# Fitting a nanobody to a helix and a strand of HypA

The surface this nanobody covers is made of a helix and a neighboring strand, where hydrophobic side chains lie among charged ones. It belongs to HypA, a nickel metallochaperone for hydrogenase maturation, from Pseudomonadota. All structures and outcomes here are computed, and none has been measured.

Target sequence: MHEAHLMKDFIHKIEQIAVQEKAKKVTSVRVWLGALTNMSSAHFMEHFMQSSVGTIAEGALVETVISTDFLDKNAQNIIIDSLEVDL

Starting nanobody: DVQLVESGGGLVNPGGSLRLSCAASGRNSRFSIMGWFRQAPGKEREFVVAINVLGNTDDAVSLEGRFTISRDNAKNTVYLQINSLRPEDTAVYYCASLRKYSRHPRLTPEEVDYWGQGTLVTVSS

Predicted structure:
């Protein structure tokens, strides 16, 4: 539930940004993983690959940044750090 | 044929306020980051403030929060509210844009994809 909810919201946010830019494809995404999510890079990438099938983010290159700041206001969340698109 | 058109510059008294606008138009003129730089005579162009498509902002610390940016995605326009104006704020203000999304939208001049022509703000002494 926790990981699935975070992934759904993450992909939805990517789509929101892509729609605003009228992009045709997301080519890369850098994700910041909050310290309290307990998500490893491998877990994130496996979920992302599966959840992105059929979306504008399918096939995007993924870079993860894992936070160690348990006091960060976003510590329980995963955040788009940066995003690159093709028009 | 992307165009960034600034407006709202002019002469103001110290302590006054001014609102600048920057409308983006043309093919592929939607940008993840839009922002403002300024250039005073004889000085380098310096970062003022920027905003990304989700509303996150970043501003130059030296401006002490006197500069506020907002964005209307439907109008493809950004606004700069400048409060408590000082003579040292006299400069040409340039709209700037970048396609790449970042949650921390601070820009350097080298990153900017498109610049506006600039609008002059003069604060009387």

Numbering runs sequentially along each chain, without an antibody scheme. HypA's helix presents Lys13, Gln16, Ile17, Gln20 and Glu21, its strand runs from Ile79 to Glu84, and its Lys22 and Leu87 sit in loops. The nanobody meets them with its binding loops, CDR1, CDR2 and CDR3. Below, residues belong to the nanobody unless marked as the target's or HypA's.

## 1. Arg30→Asn

Arg30, in CDR1, rests against HypA's Lys22, putting like charges close together. With asparagine there, the variant ranks higher and becomes the running best. Asn30 touches target Glu21 and Lys22, although Ser32 loses a backbone hydrogen bond to that glutamate. Relief of charge repulsion is the likely benefit.

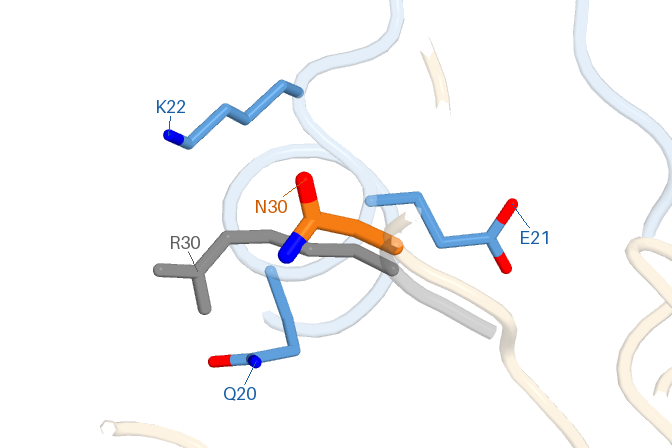
Arg30→Asn, with the old side chain in gray, the new one in orange, and target Gln20, Glu21 and Lys22 in blue. In every panel, a dashed line is a polar contact in that particular model; some don't hold up in repeat predictions, and the text doesn't count them.

## 2. Asn28→Trp and Arg103→Lys

Asn28 in CDR1 touches target Leu87. Arg103 in CDR3 lies against target Ile79 and Asp81, making a salt bridge and a backbone hydrogen bond with the latter. The variant ranks about level, so the running best stays.

Trp28 finds no steady contact, and Lys103 keeps everything but the salt bridge. Ser29 and Phe31 gain contacts while Asn30 and Ser32 lose theirs, so the changes may cancel.

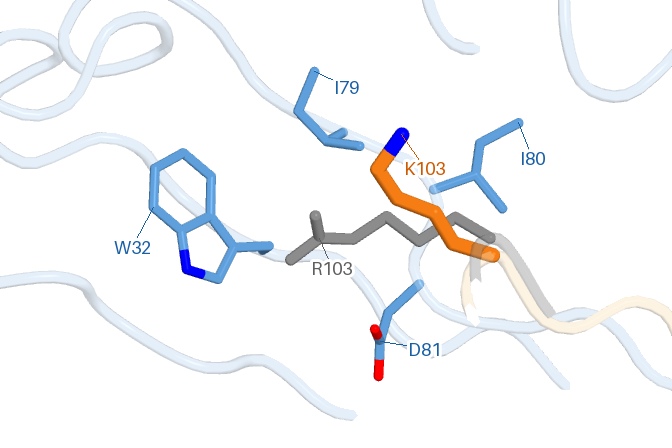
Arg103→Lys beside target Ile79, Ile80 and Asp81.

## 3. Arg99→Tyr and Glu111→Gln

Both swaps are in CDR3, where Arg99 meets target Leu87 and Glu111 has no steady partner on HypA. The pair comes out ahead in the prediction and is carried forward. Tyr99 still meets the leucine, and Gln111 stays off the target. An aromatic ring may suit that hydrophobic neighbor better, but either swap could be responsible.

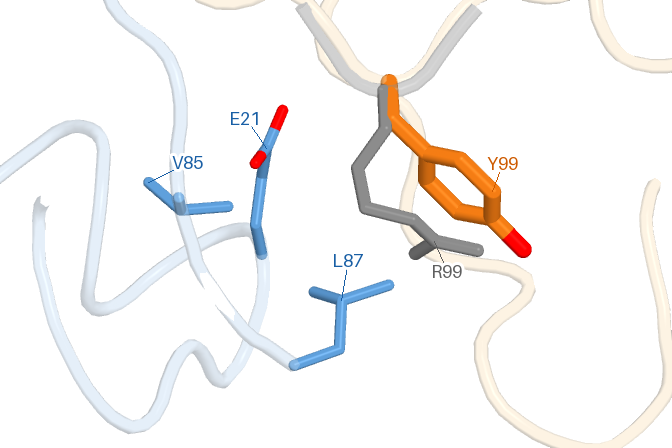
Arg99→Tyr near target Val85 and Leu87.

## 4. Tyr99→Lys and Arg103→Glu

This variant replaces the ring beside target Leu87 and reverses the charge paired with target Asp81. It ranks far lower, and the nanobody cannot be placed reliably. Glutamate would probably repel the aspartate, though the lysine may also contribute.

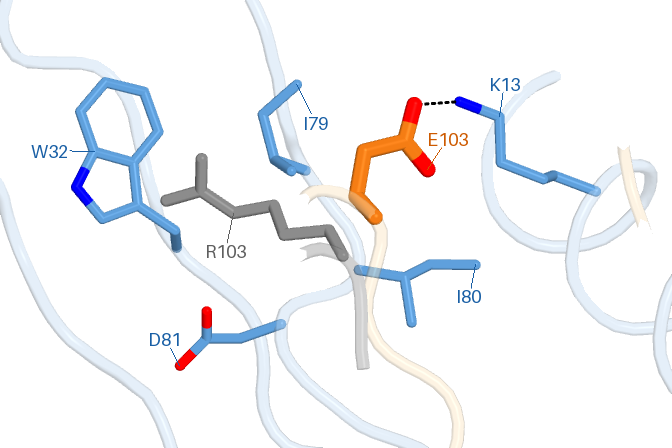
Arg103→Glu with target Ile79, Ile80 and Asp81.

## 5. Ser32→Ala

Ser32 in CDR1 hydrogen-bonds to Glu21 on HypA's helix, and alanine removes its hydroxyl. The result is far inferior by the score, with no dependable binding geometry. In this version of the nanobody, the hydroxyl may help hold CDR1 against the helix.

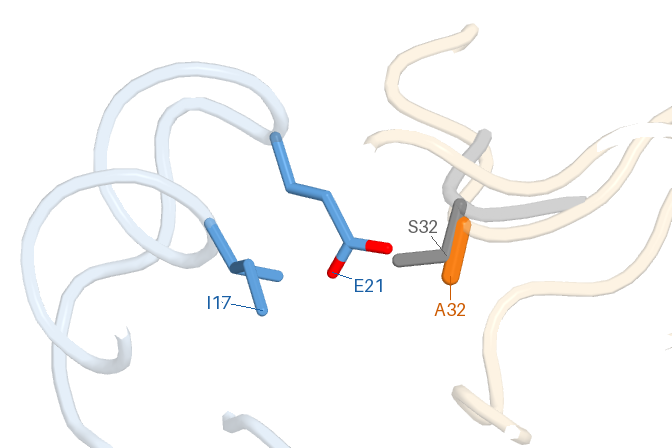
Ser32→Ala laid onto the earlier design's pose, near target Ile17 and Glu21.

## 6. Tyr99→Arg and Tyr101→Asn

Tyr99 touches target Leu87. Tyr101, also in CDR3, spans HypA's helix and strand, contacting its Ile17, Ile80, Ser82 and Leu83 and pairing backbones with that last residue. The variant falls far behind in the prediction, and its placement is uncertain. Asparagine is plausibly too small and polar for that largely hydrophobic patch, although its effect is not isolated.

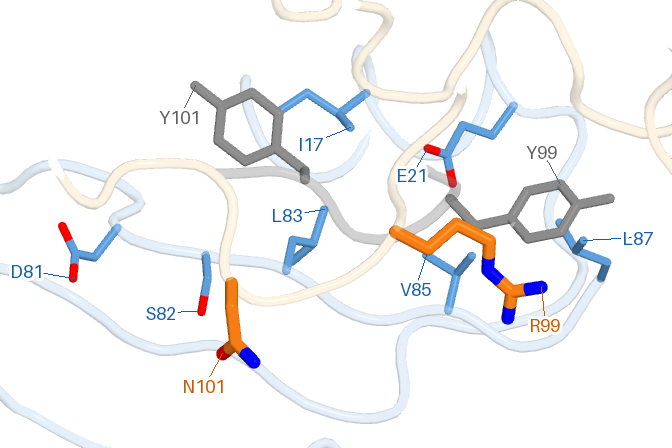
Tyr101→Asn and Tyr99→Arg overlaid on the earlier pose, with target Ile17, Leu83 and Leu87.

## 7. Lys100→Met and Arg103→Glu

These CDR3 residues form salt bridges to HypA's strand, Lys100 with its Glu84 and Arg103 with its Asp81. Swapping both ranks far lower and yields no trustworthy complex. The likely trouble is that an acidic strand loses its positive partners and faces a new negative charge.

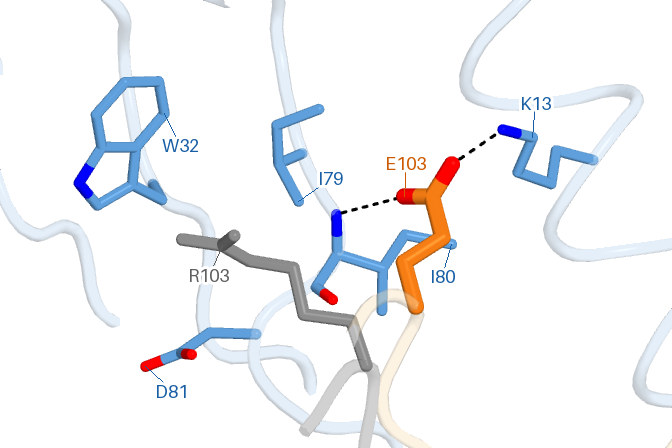
Arg103→Glu next to target Ile79 and Asp81.

## 8. Tyr101→Arg

Here only Tyr101 changes, in its seat among target Ile17, Ile80 and Leu83. By the score, arginine is far inferior, and no clear binding arrangement emerges. This isolates position 101, where a flexible, charged side chain seems a poor substitute for a ring among hydrophobic neighbors.

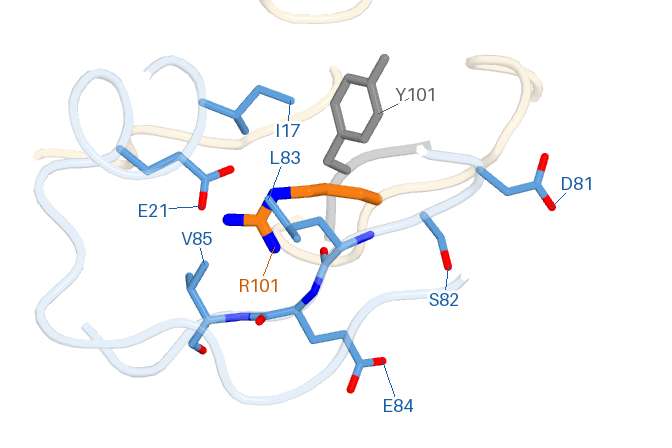
Tyr101→Arg placed on the earlier pose, beside target Ile17, Ser82 and Leu83.

## 9. Phe31→Leu and Tyr101→Met

Phe31 in CDR1 only grazes target Glu21, while Tyr101 reaches both helix and strand. The variant comes out far behind, with no reliable position on HypA. Hydrophobic character alone may not replace tyrosine's shape, though losing Phe31 could also disturb CDR1.

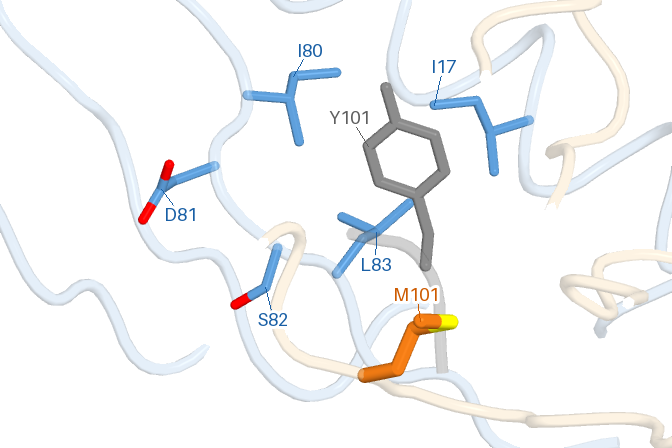
Tyr101→Met superimposed on the earlier pose, among target Ile17, Ile80 and Leu83.

## 10. Asn30→Arg and Tyr99→Arg

Asn30 touches target Glu21 and Lys22, and Tyr99 touches target Leu87. Restoring both starting arginines ranks lower. Each keeps those contacts, and Arg30 even adds target Gln20, but its charge again sits near HypA's Lys22. That repulsion fits the first variant, leaving the share of Arg99 unclear.

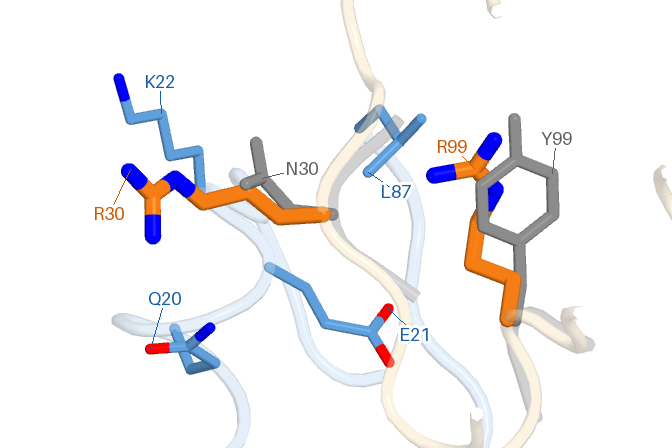
Asn30→Arg and Tyr99→Arg with target Gln20, Glu21, Lys22 and Leu87.

## 11. Asn30→Glu and Tyr101→Ala

One swap replaces the asparagine beside target Glu21 and Lys22, and the other removes the ring against target Ile17 and Leu83. The prediction puts this variant far behind and cannot settle where it sits. Alanine probably leaves the hydrophobic patch uncovered, and Glu30 cannot be judged separately.

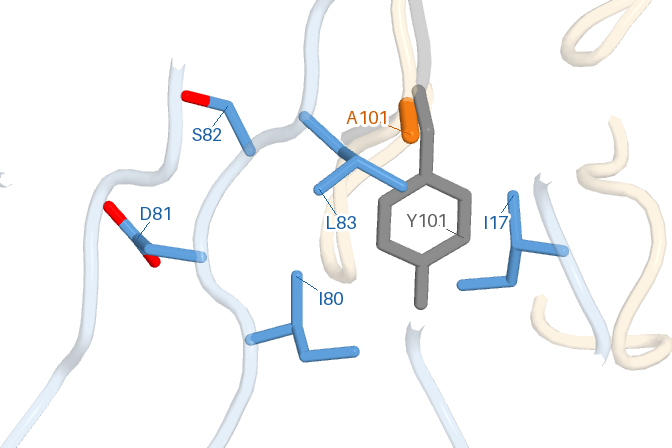
Tyr101→Ala laid onto the earlier pose, facing target Ile17, Ile80 and Leu83.

## 12. Tyr99→Arg and Arg103→Tyr

The tyrosine at target Leu87 and the arginine at target Ile79 and Asp81 trade places. This variant is inferior by the score. Both newcomers keep the packing, and Tyr103 retains the backbone hydrogen bond, but the salt bridge is gone. That loss may matter, though the second variant lacked it and held level, so Arg99 may share the cost.

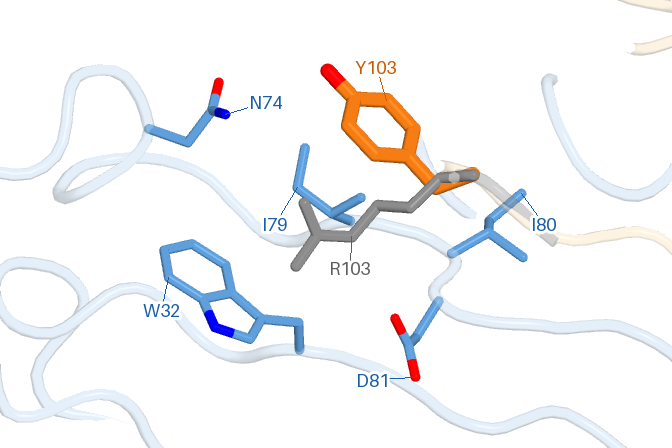
Arg103→Tyr near target Asn74, Ile79 and Asp81.

## 13. Ser32→Ala and Ser102→Tyr

Ser32 hydrogen-bonds to target Glu21, while Ser102 in CDR3 just brushes target Asp81 and Ser82. Together the swaps rank higher, and both join the running best. Ala32 rests against the glutamate, Tyr102 lies on target Ser82, and Leu54 in CDR2 gains contact with target Gln16.

Ser32→Ala alone fared far worse on the same background, so Tyr102 makes the difference. Its fuller contact with the strand may make the Ser32 hydroxyl dispensable.

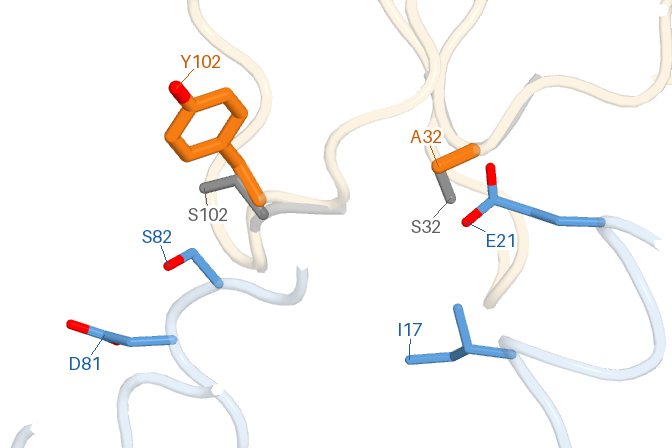
Ser32→Ala and Ser102→Tyr with target Ile17, Glu21, Asp81 and Ser82.

## 14. Asn30→Arg and Ala32→Leu

Both CDR1 residues touch target Glu21, and Asn30 also meets target Lys22. The variant ranks far lower. Leu32 reaches HypA's Ile17, Glu21 and Val85, but Arg30 only skims the helix. In CDR2, Val53 trades target Gln20 for Glu21, and Leu54 loses target Gln16. Leucine's bulk may nudge the loops out of place, and arginine was already unfavorable at position 30.

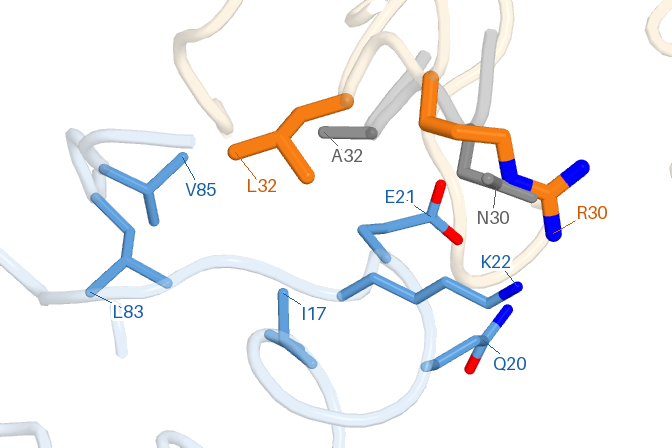
Ala32→Leu and Asn30→Arg near target Ile17, Glu21, Lys22 and Val85.

## 15. Ala32→Arg and Arg103→Ile

Ala32 sits against target Glu21, and Arg103 pairs with target Asp81. Their replacement is far inferior by the score and leaves the complex poorly defined. Crowding at the helix and a missing salt bridge are both plausible causes, but there are no reliable contacts to check.

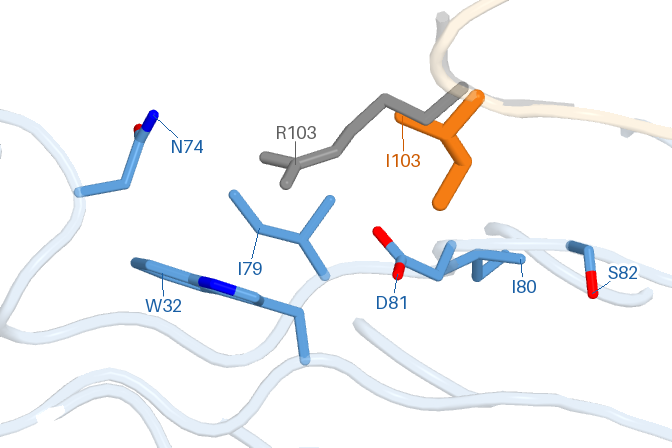
Arg103→Ile overlaid on the earlier pose, beside target Ile79, Asp81 and Ser82.

## 16. Asn28→Pro and Lys100→Gln

Asn28 contacts target Leu87, and Lys100 forms the salt bridge with target Glu84. This pair lands far behind in the prediction. The nanobody shifts, and neither new residue holds a steady contact. The lost charge pair, a CDR1 constrained by proline, or both could explain it.

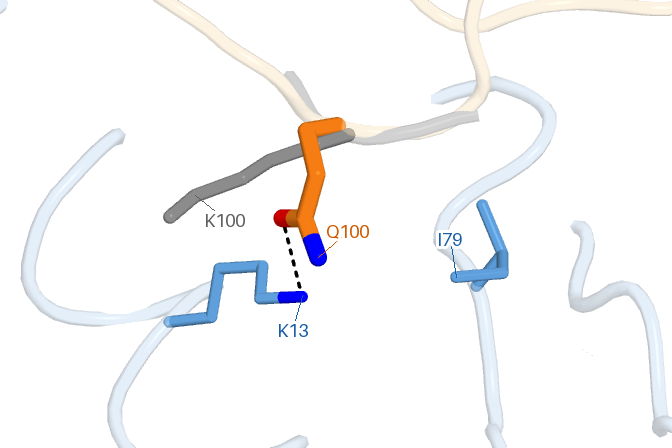
Lys100→Gln with the old binder laid onto the new pose, near target Lys13 and Ile79.

## 17. Tyr102→Arg

Tyr102 lies against Ser82 on HypA's strand. With arginine in its place, the design ranks lower. Arg102 makes only glancing contact with target Asp81 and Ser82, much as serine did, and Leu54 loses target Gln16. A flat ring appears to cover this spot better than a short or flexible side chain.

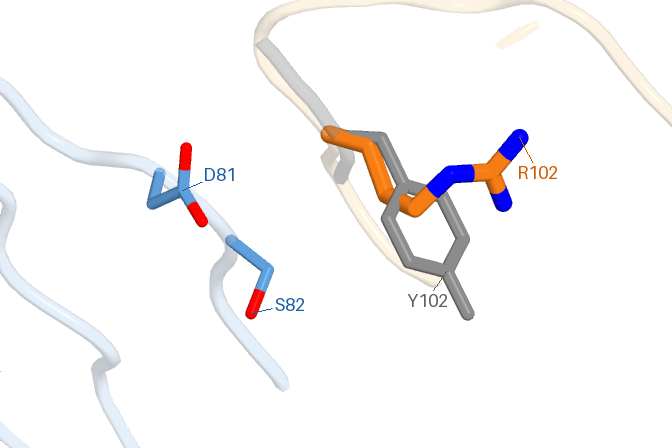
Tyr102→Arg beside target Asp81 and Ser82.

## What HypA wants from a binder

The best design is variant 13, which ranks far higher than the start and has a confidently predicted interface. It carries Arg30→Asn, Ser32→Ala, Arg99→Tyr, Ser102→Tyr and Glu111→Gln.

Final nanobody: DVQLVESGGGLVNPGGSLRLSCAASGRNSNFAIMGWFRQAPGKEREFVVAINVLGNTDDAVSLEGRFTISRDNAKNTVYLQINSLRPEDTAVYYCASLYKYYRHPRLTPEQVDYWGQGTLVTVSS

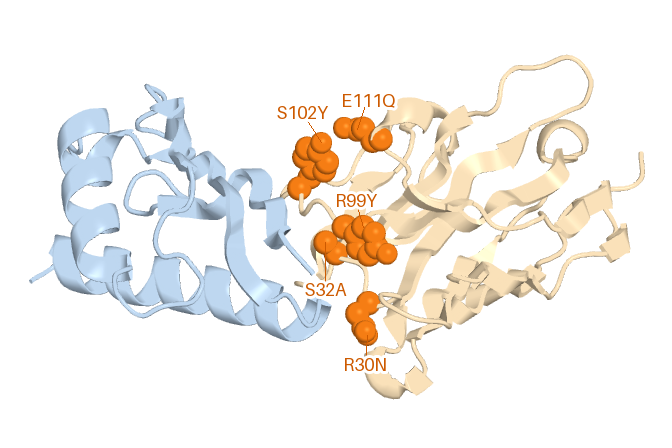
The final complex, with HypA in pale blue, the nanobody in pale orange, and side chains that differ from the start as orange spheres.

The predictions favor a CDR3 that pairs its backbone with HypA's strand and sets Tyr101 among target Ile17, Ile80 and Leu83. Every variant lacking that tyrosine ranks far lower. They also favor a ring at position 102 and positive side chains at 100 and 103, facing target Glu84 and Asp81, although neither charge was changed alone. Tyr99 by target Leu87 is likewise supported only by combined swaps.

Along the helix, Val53 and Leu54 supply hydrophobic contact, and the predictions prefer neutral asparagine at 30 and a small residue at 32, with alanine favored only alongside Tyr102. They argue against positive charge beside target Lys22 and, less directly, against bulk at position 32 or negative charge facing target Asp81.